Designing a Minibinder Against an ApeI Dehydratase-Like Protein

A site that mixes exposed backbone, hydrophobic side chains and charges sets a binder a chemical problem: it must cover nonpolar surface while replacing the hydrogen bonds that polar groups make with water. Here that site belongs to an ApeI dehydratase-like domain-containing protein from Thermodesulfobacteriota.

The target sequence is: MSQIRNALLECQTSAATLLEDVVCQRYCLPADFVGFDGHFPDYPIVPAVVQILMAQIVAEQHLGTQLSIRAIDRSKFHRQLKPLDLIDTYCQPKEVRGKAVIDCQLKVDDEVVAAFWLVLNGENQG

The 92-residue starting binder is: NSEIFFELSISLDDEESEIFAKLMENPDWSAKVSPKTIKKMKKLLKKIVKNIKNAASKKNKKKLEELIDKAEDSGVDAFKILFKLFNLLFVQ

Modelled complex:
Amino acid sequence: MSQIRNALLECQTSAATLLEDVVCQRYCLPADFVGFDGHFPDYPIVPAVVQILMAQIVAEQHLGTQLSIRAIDRSKFHRQLKPLDLIDTYCQPKEVRGKAVIDCQLKVDDEVVAAFWLVLNGENQG
Amino acid sequence: NSEIFFELSISLDDEESEIFAKLMENPDWSAKVSPKTIKKMKKLLKKIVKNIKNAASKKNKKKLEELIDKAEDSGVDAFKILFKLFNLLFVQ
């Protein structure tokens, strides 16, 4: 049972788009988003782990299965994100030295605010 | 030009990946949490602290490790404390 995953799904603003091999999904988080609990009274900030989960969900929706994180690499978080930011999440499957990764970027107003690689694995022996 | 608040590179084994998913997704832990699970959470949080790469986090790592160690070894309250510490690691 995941409150944050379900809340993020409800915060997706439209159907994901696919251009070549890059999936894009837009999120808009309300001020009362459940993932802000404890971060901080009167100054809600989107935690980096929520940003990672946003990208993981986009990848899962594209691949049609739930996944688990096996590695996070090359992660950089450049800017604090606030409620009502329109956050475009980009996921691009890549293969690096025989290993499948998802190259993820989050953008606000076309500026990269976070970037990371995820190594994901299938939940049901996928 | 770009300011970096938070950097992390980490690889997780099967057990660590399972615990990480539970921490990340904030499941309802109203059921009792075993001491074994709490120990695994503490181990994972310390691994995350060791793998965070930014100047502010380096100075704070020892304090974060002490807070993790001070969490109770069992119960719902220990889980709530460790969950808050996990989220604190990801907020700049």

All structures and binding outcomes here are computed predictions, not measurements.

At the start, the binder's N-terminal loop and first strand run along target residues R70 to R79. Its first helix meets target S2, R5, L53 and I69, while its fourth helix and tail cover target H39, F40 and P47 to V49. Each trial makes two binder mutations in the working design, the best so far, so neither mutation is tested alone.

Trial 1 combines I10W and F90Y. The predicted consequence is greatly weakened binding. Binder I10, in the strand, pairs its backbone with target I72 and packs against it; binder F90, in the fourth helix, does likewise with target A48 and also touches V49. Both replacements add bulk, perhaps too much, but the variant has no reliable pose in which to check.

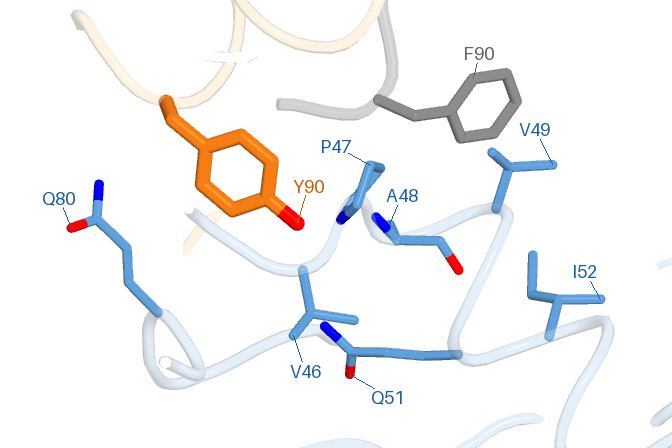
F90Y is overlaid on the earlier pose near target A48, V49 and I52, with the old side chain gray, the new one orange and target residues blue. Only one of the repeated predictions is pictured each time, with dashes for its possible hydrogen bonds; only those that persist from model to model count as bonds in the text.

In trial 2, I10Q with D14L likely disfavors complex formation strongly. Glutamine puts a polar amide where isoleucine meets target I72, and leucine cannot form the salt bridge from binder D14, in the first helix, to target R70. Either mismatch could explain why the model cannot place this variant with confidence.

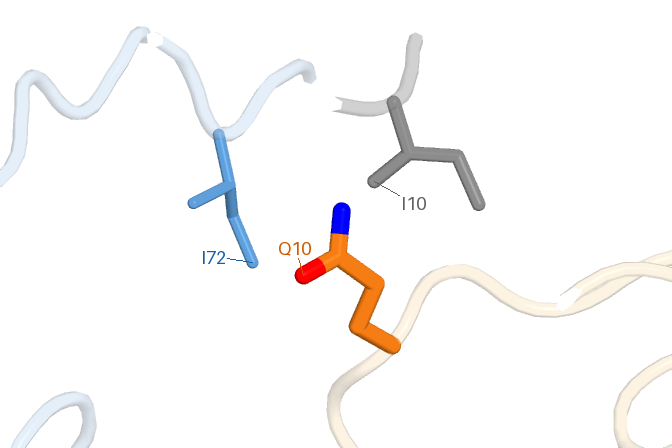
I10Q is overlaid on the earlier pose beside target I72.

Trial 3 pairs S9G with I10P, and the expected outcome for target engagement is a large loss. Glycine removes the hydroxyl of binder loop residue S9, which hydrogen bonds to target D73. Proline has no backbone NH and suits strand pairing poorly, so it plausibly disrupts the link to target I72. No dependable pose emerges.

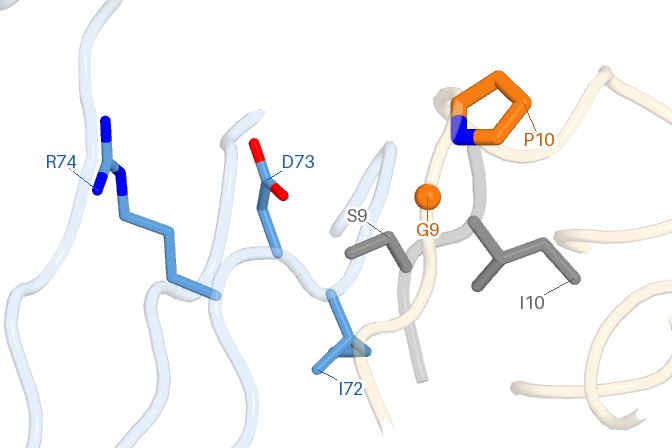
S9G and I10P are shown with target I72, D73 and R74.

Against the working design, F6Y and E7A in trial 4 are predicted to give a much poorer binder. In the N-terminal loop, F6 rests on target A48 and F77 and shares a backbone hydrogen bond with F77, whereas E7 only grazes target S75 and K76. A tyrosine hydroxyl may be costly in that nonpolar spot, but the pose is uncertain and alanine may also contribute.

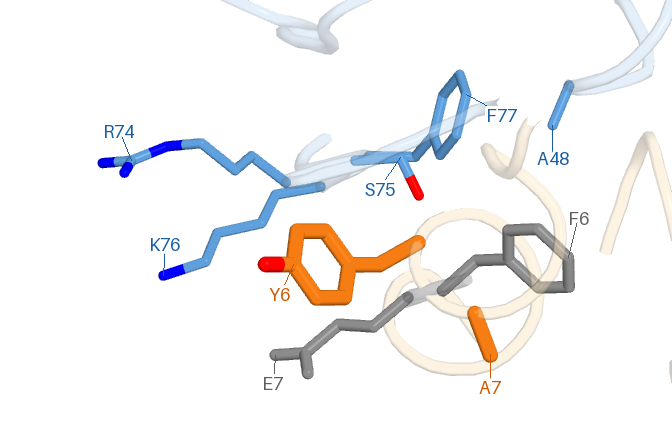
F6Y and E7A are overlaid on the earlier pose near target A48, S75, K76 and F77.

Trial 5 introduces F5L and N87L, whose computed consequence is strengthened binding. In the loop, L5 keeps phenylalanine's backbone bond to target F77 and its packing on H78 and R79, so a ring appears unnecessary. In the fourth helix, asparagine's packing on target H39 gives way to light leucine contacts with H39, P47 and V49, and binder V91 also loses H39. These contacts do not readily explain the gain. Both mutations enter the working design.

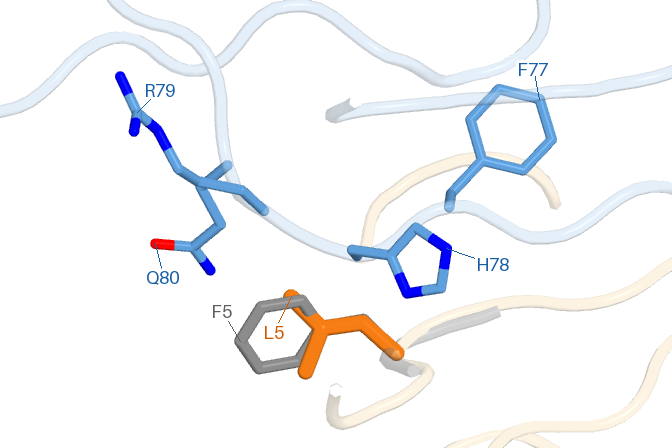
F5L is shown with target F77, H78 and R79.

In trial 6, I10V with F86A likely works strongly against complex formation. Valine keeps the backbone bond to target I72 but no longer packs on it, and alanine gives up the fourth-helix contact of F86 with target V49. The binder shifts, and its F90 loses the backbone bond to target A48. Trimming two hydrophobic side chains probably leaves it poorly seated.

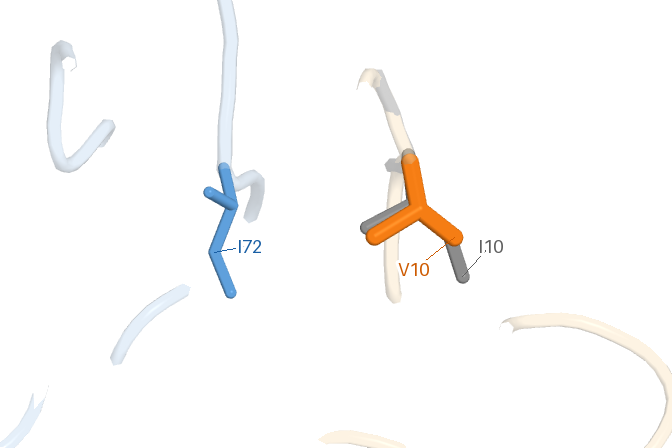
I10V is shown beside target I72.

For trial 7, E3A with F90V, the modelled outcome for engagement is a large loss. Binder loop residue E3 bonds to target H78 through its backbone, which alanine could also do. Valine offers target A48 and V49 less surface than phenylalanine and is less at home in a helix. Without a trustworthy pose, the cause stays open.

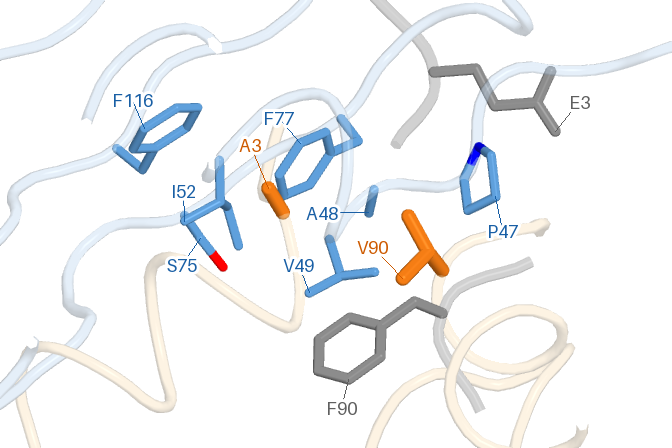
F90V and E3A are shown in an overlay on the earlier pose, with target residues including A48, V49 and F77.

Trial 8, E25G with Q92N, is predicted to leave a poorer binder than the working design. In the first helix, G25 retains a backbone bond to target S2 but loses glutamate's packing there and its salt bridge to R5. At the C-terminus, the shorter N92 still brushes target I45, R79 and Q80, but no longer V46 to A48, Q51 or F77. Lost charge pairing and shorter reach may both matter.

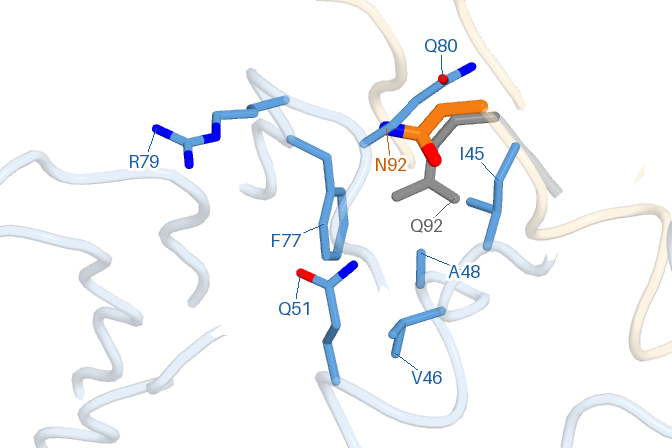
Q92N is shown with target I45, V46, R79 and Q80.

Trial 9 makes L5F and F6G, with weakened binding as the expected consequence. The restored F5 keeps the backbone bond to target F77 and packs on H78, though not R79. G6 loses its own bond to F77 and the ring's packing on A48 and F77. The pose moves, gaining some contacts elsewhere, while binder F90 loses its bond to target A48 and packing on V49. This suggests that F6 helps hold the loop and fourth helix in place.

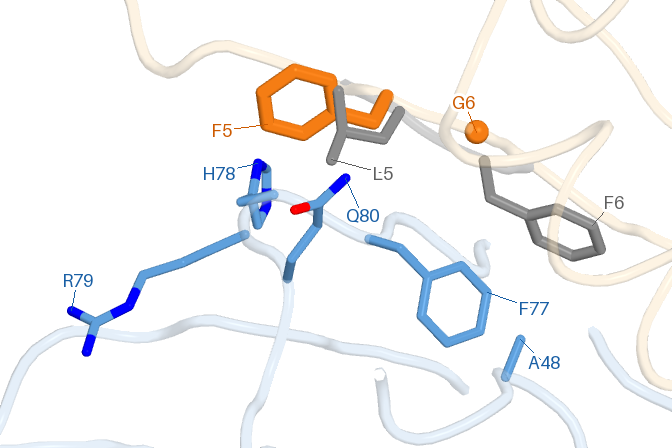
L5F and F6G are shown with target A48, F77, H78 and R79.

In trial 10, E7A with Q92R is likely to disfavor the complex heavily, and the model settles on no clear pose. Binder E7 has only a glancing contact with target S75. Arginine at position 92 brings a long, positive side chain near target R79, where crowding or repulsion is possible. However, E7A also appears in trial 4, so arginine cannot be singled out.

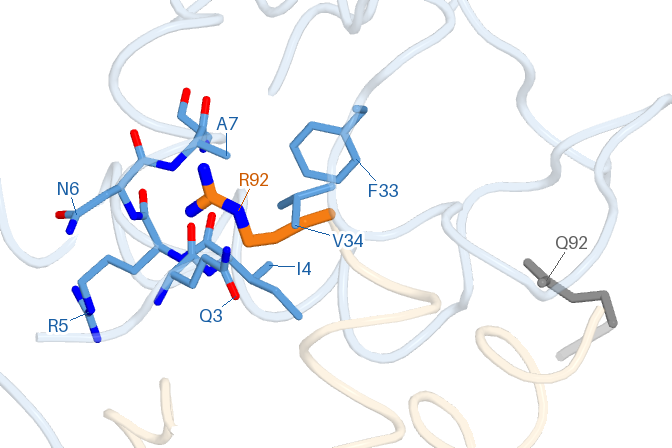
Q92R is overlaid on the earlier pose, with target residues including I4, R5 and F33.

Trial 11 joins L8Q and L87Y, and the predicted outcome for engagement is a large loss. Loop residue Q8 keeps backbone bonding to target S75, and Y87 packs on target H39, P47 and V49, which leucine only skims. Binder E7 and S9 gain contacts too. Yet binder F6 stops packing on target A48, and I10 on I72. The new contacts apparently cannot replace these hydrophobic ones.

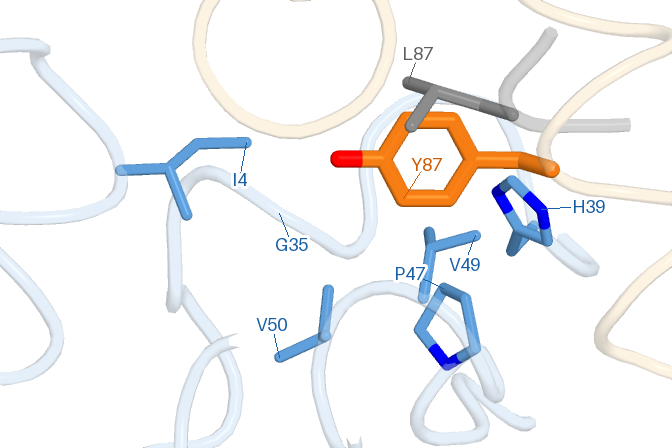
L87Y is shown with target H39, P47 and V49.

Compared with the working design, N26G and F90T in trial 12 are predicted to make a better binder. Glycine gives up loop packing on target S2 and Q3. T90 preserves the backbone bond to target A48 and the packing on A48 and V49, and adds side-chain hydrogen bonds to both residues' backbones. Threonine resembles the valine of trial 7 in shape, so its hydroxyl is a plausible source of the gain, though the partner mutations differ. Both changes are carried forward.

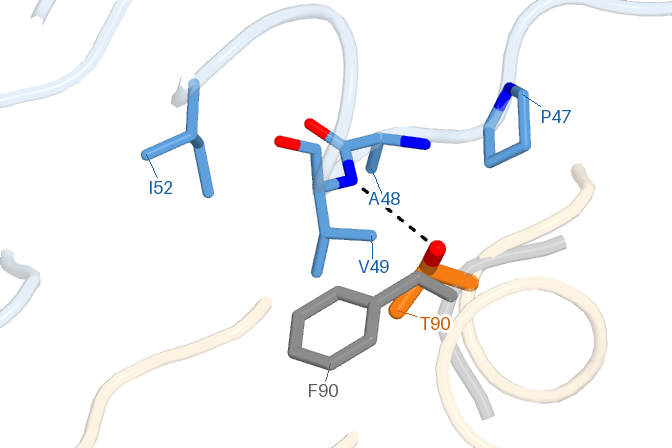
F90T is shown with target P47, A48, V49 and I52.

Trial 13 tests E7Q and D13L. The computed consequence is greatly weakened binding, with no credible pose. These binder loop residues make only faint contacts, E7 with target S75 and D13 with R70, which explain little. Both mutations remove negative charge near a stretch carrying target R70, R74 and K76, so longer-range attraction may be involved, consistent with both E7A variants.

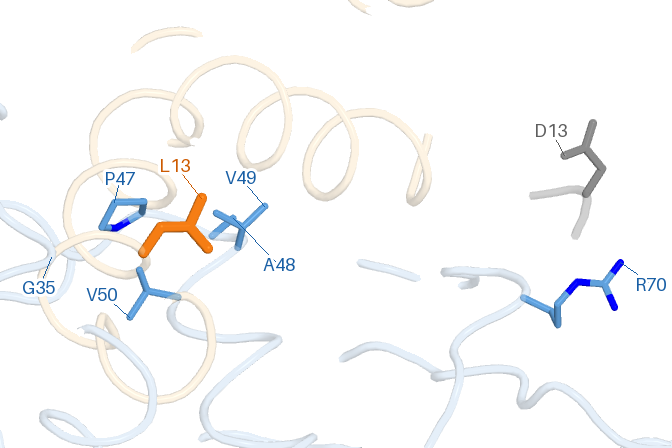
D13L is overlaid on the earlier pose, with target residues including V49 and R70.

In trial 14, S9N with V76D likely favors complex formation. Binder S9 by now barely reaches target I72 to S75. Asparagine, whose amide both donates and accepts hydrogen bonds, packs on target D73 and bonds to the R74 and S75 backbones and the S75 side chain. Binder Q92 gains a bond to the target V46 backbone, while F20 loses its packing on target I72. Binder loop position 76 has no steady target contact before or after, making N9 the likelier contributor, although the added charge could help. The working design takes both.

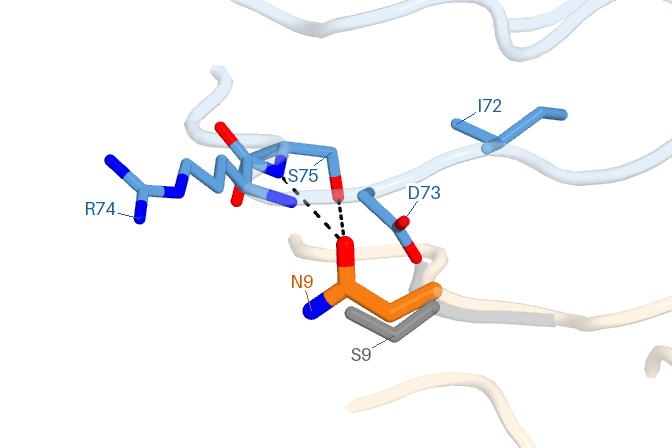
S9N is shown with target D73, R74 and S75.

For trial 15, L12T with E25L, the expected outcome for engagement is a large loss, and the pose is unresolved. Binder strand residue L12 pairs its backbone with target R70 and packs against it, a surface the shorter threonine may cover poorly. L25 cannot reproduce glutamate's side-chain hydrogen bond to target S2 or its salt bridge to R5, echoing the charge removal in trial 8.

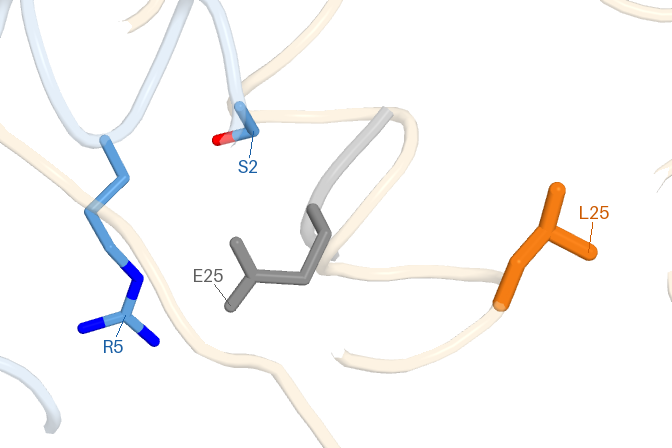
E25L is overlaid on the earlier pose near target S2 and R5.

Against the working design, trial 16, E3Y with T90W, is predicted to yield a poorer binder. Y3 keeps the backbone bond to target H78. W90 retains the one to target A48 and extends its packing to P47 and I52, but forfeits threonine's bond to the V49 backbone. Elsewhere, binder L12 and M24 gain packing, while S17 loses its bond to target S68, M24 leaves target I52 and L87 leaves P47. Extra bulk seems a poor trade for the hydroxyl.

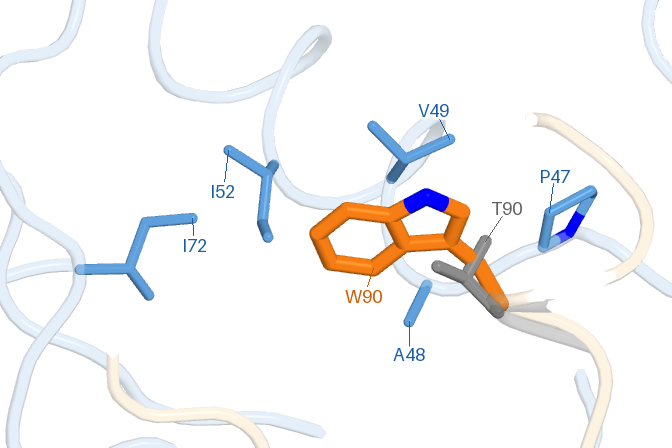
T90W is shown with target P47, A48, V49 and I52.

The best design overall is that of trial 14, carrying F5L, S9N, N26G, V76D, N87L and F90T. It is predicted to bind far better than the starting design, with a confidently modelled interface.

Its sequence is: NSEILFELNISLDDEESEIFAKLMEGPDWSAKVSPKTIKKMKKLLKKIVKNIKNAASKKNKKKLEELIDKAEDSGDDAFKILFKLFLLLTVQ

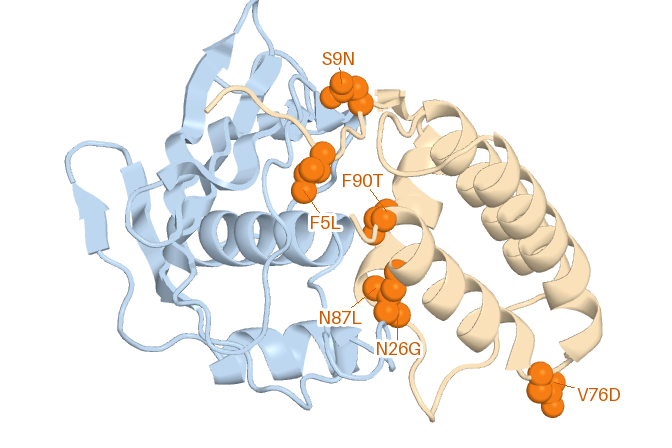
The final complex has the target in pale blue, the binder in pale orange and the side chains that differ from the start as orange spheres.

For this target, the predictions favor backbone pairing from binder positions 5, 6, 10 and 12 to target F77, I72 and R70, supported by hydrophobic side chains. These include phenylalanine at 6 against target A48 and F77, isoleucine at 10 against I72, and leucine at 5 and 12. In the fourth helix, they favor phenylalanine at 86 over target V49 and leucine at 87 over P47. Polar groups do best where they meet target backbone, as binder N9, T90 and Q92 do, and acidic D14 and E25 suit target R70 and R5.

With the caution that every mutation is tested in a pair, the predictions argue against replacing binder F6 or I10, shrinking F86, placing large aromatics at 87 or 90, or removing the acidic side chains at 7, 13, 14 and 25. They give little reason to add contacts at the cost of those that already seat the binder.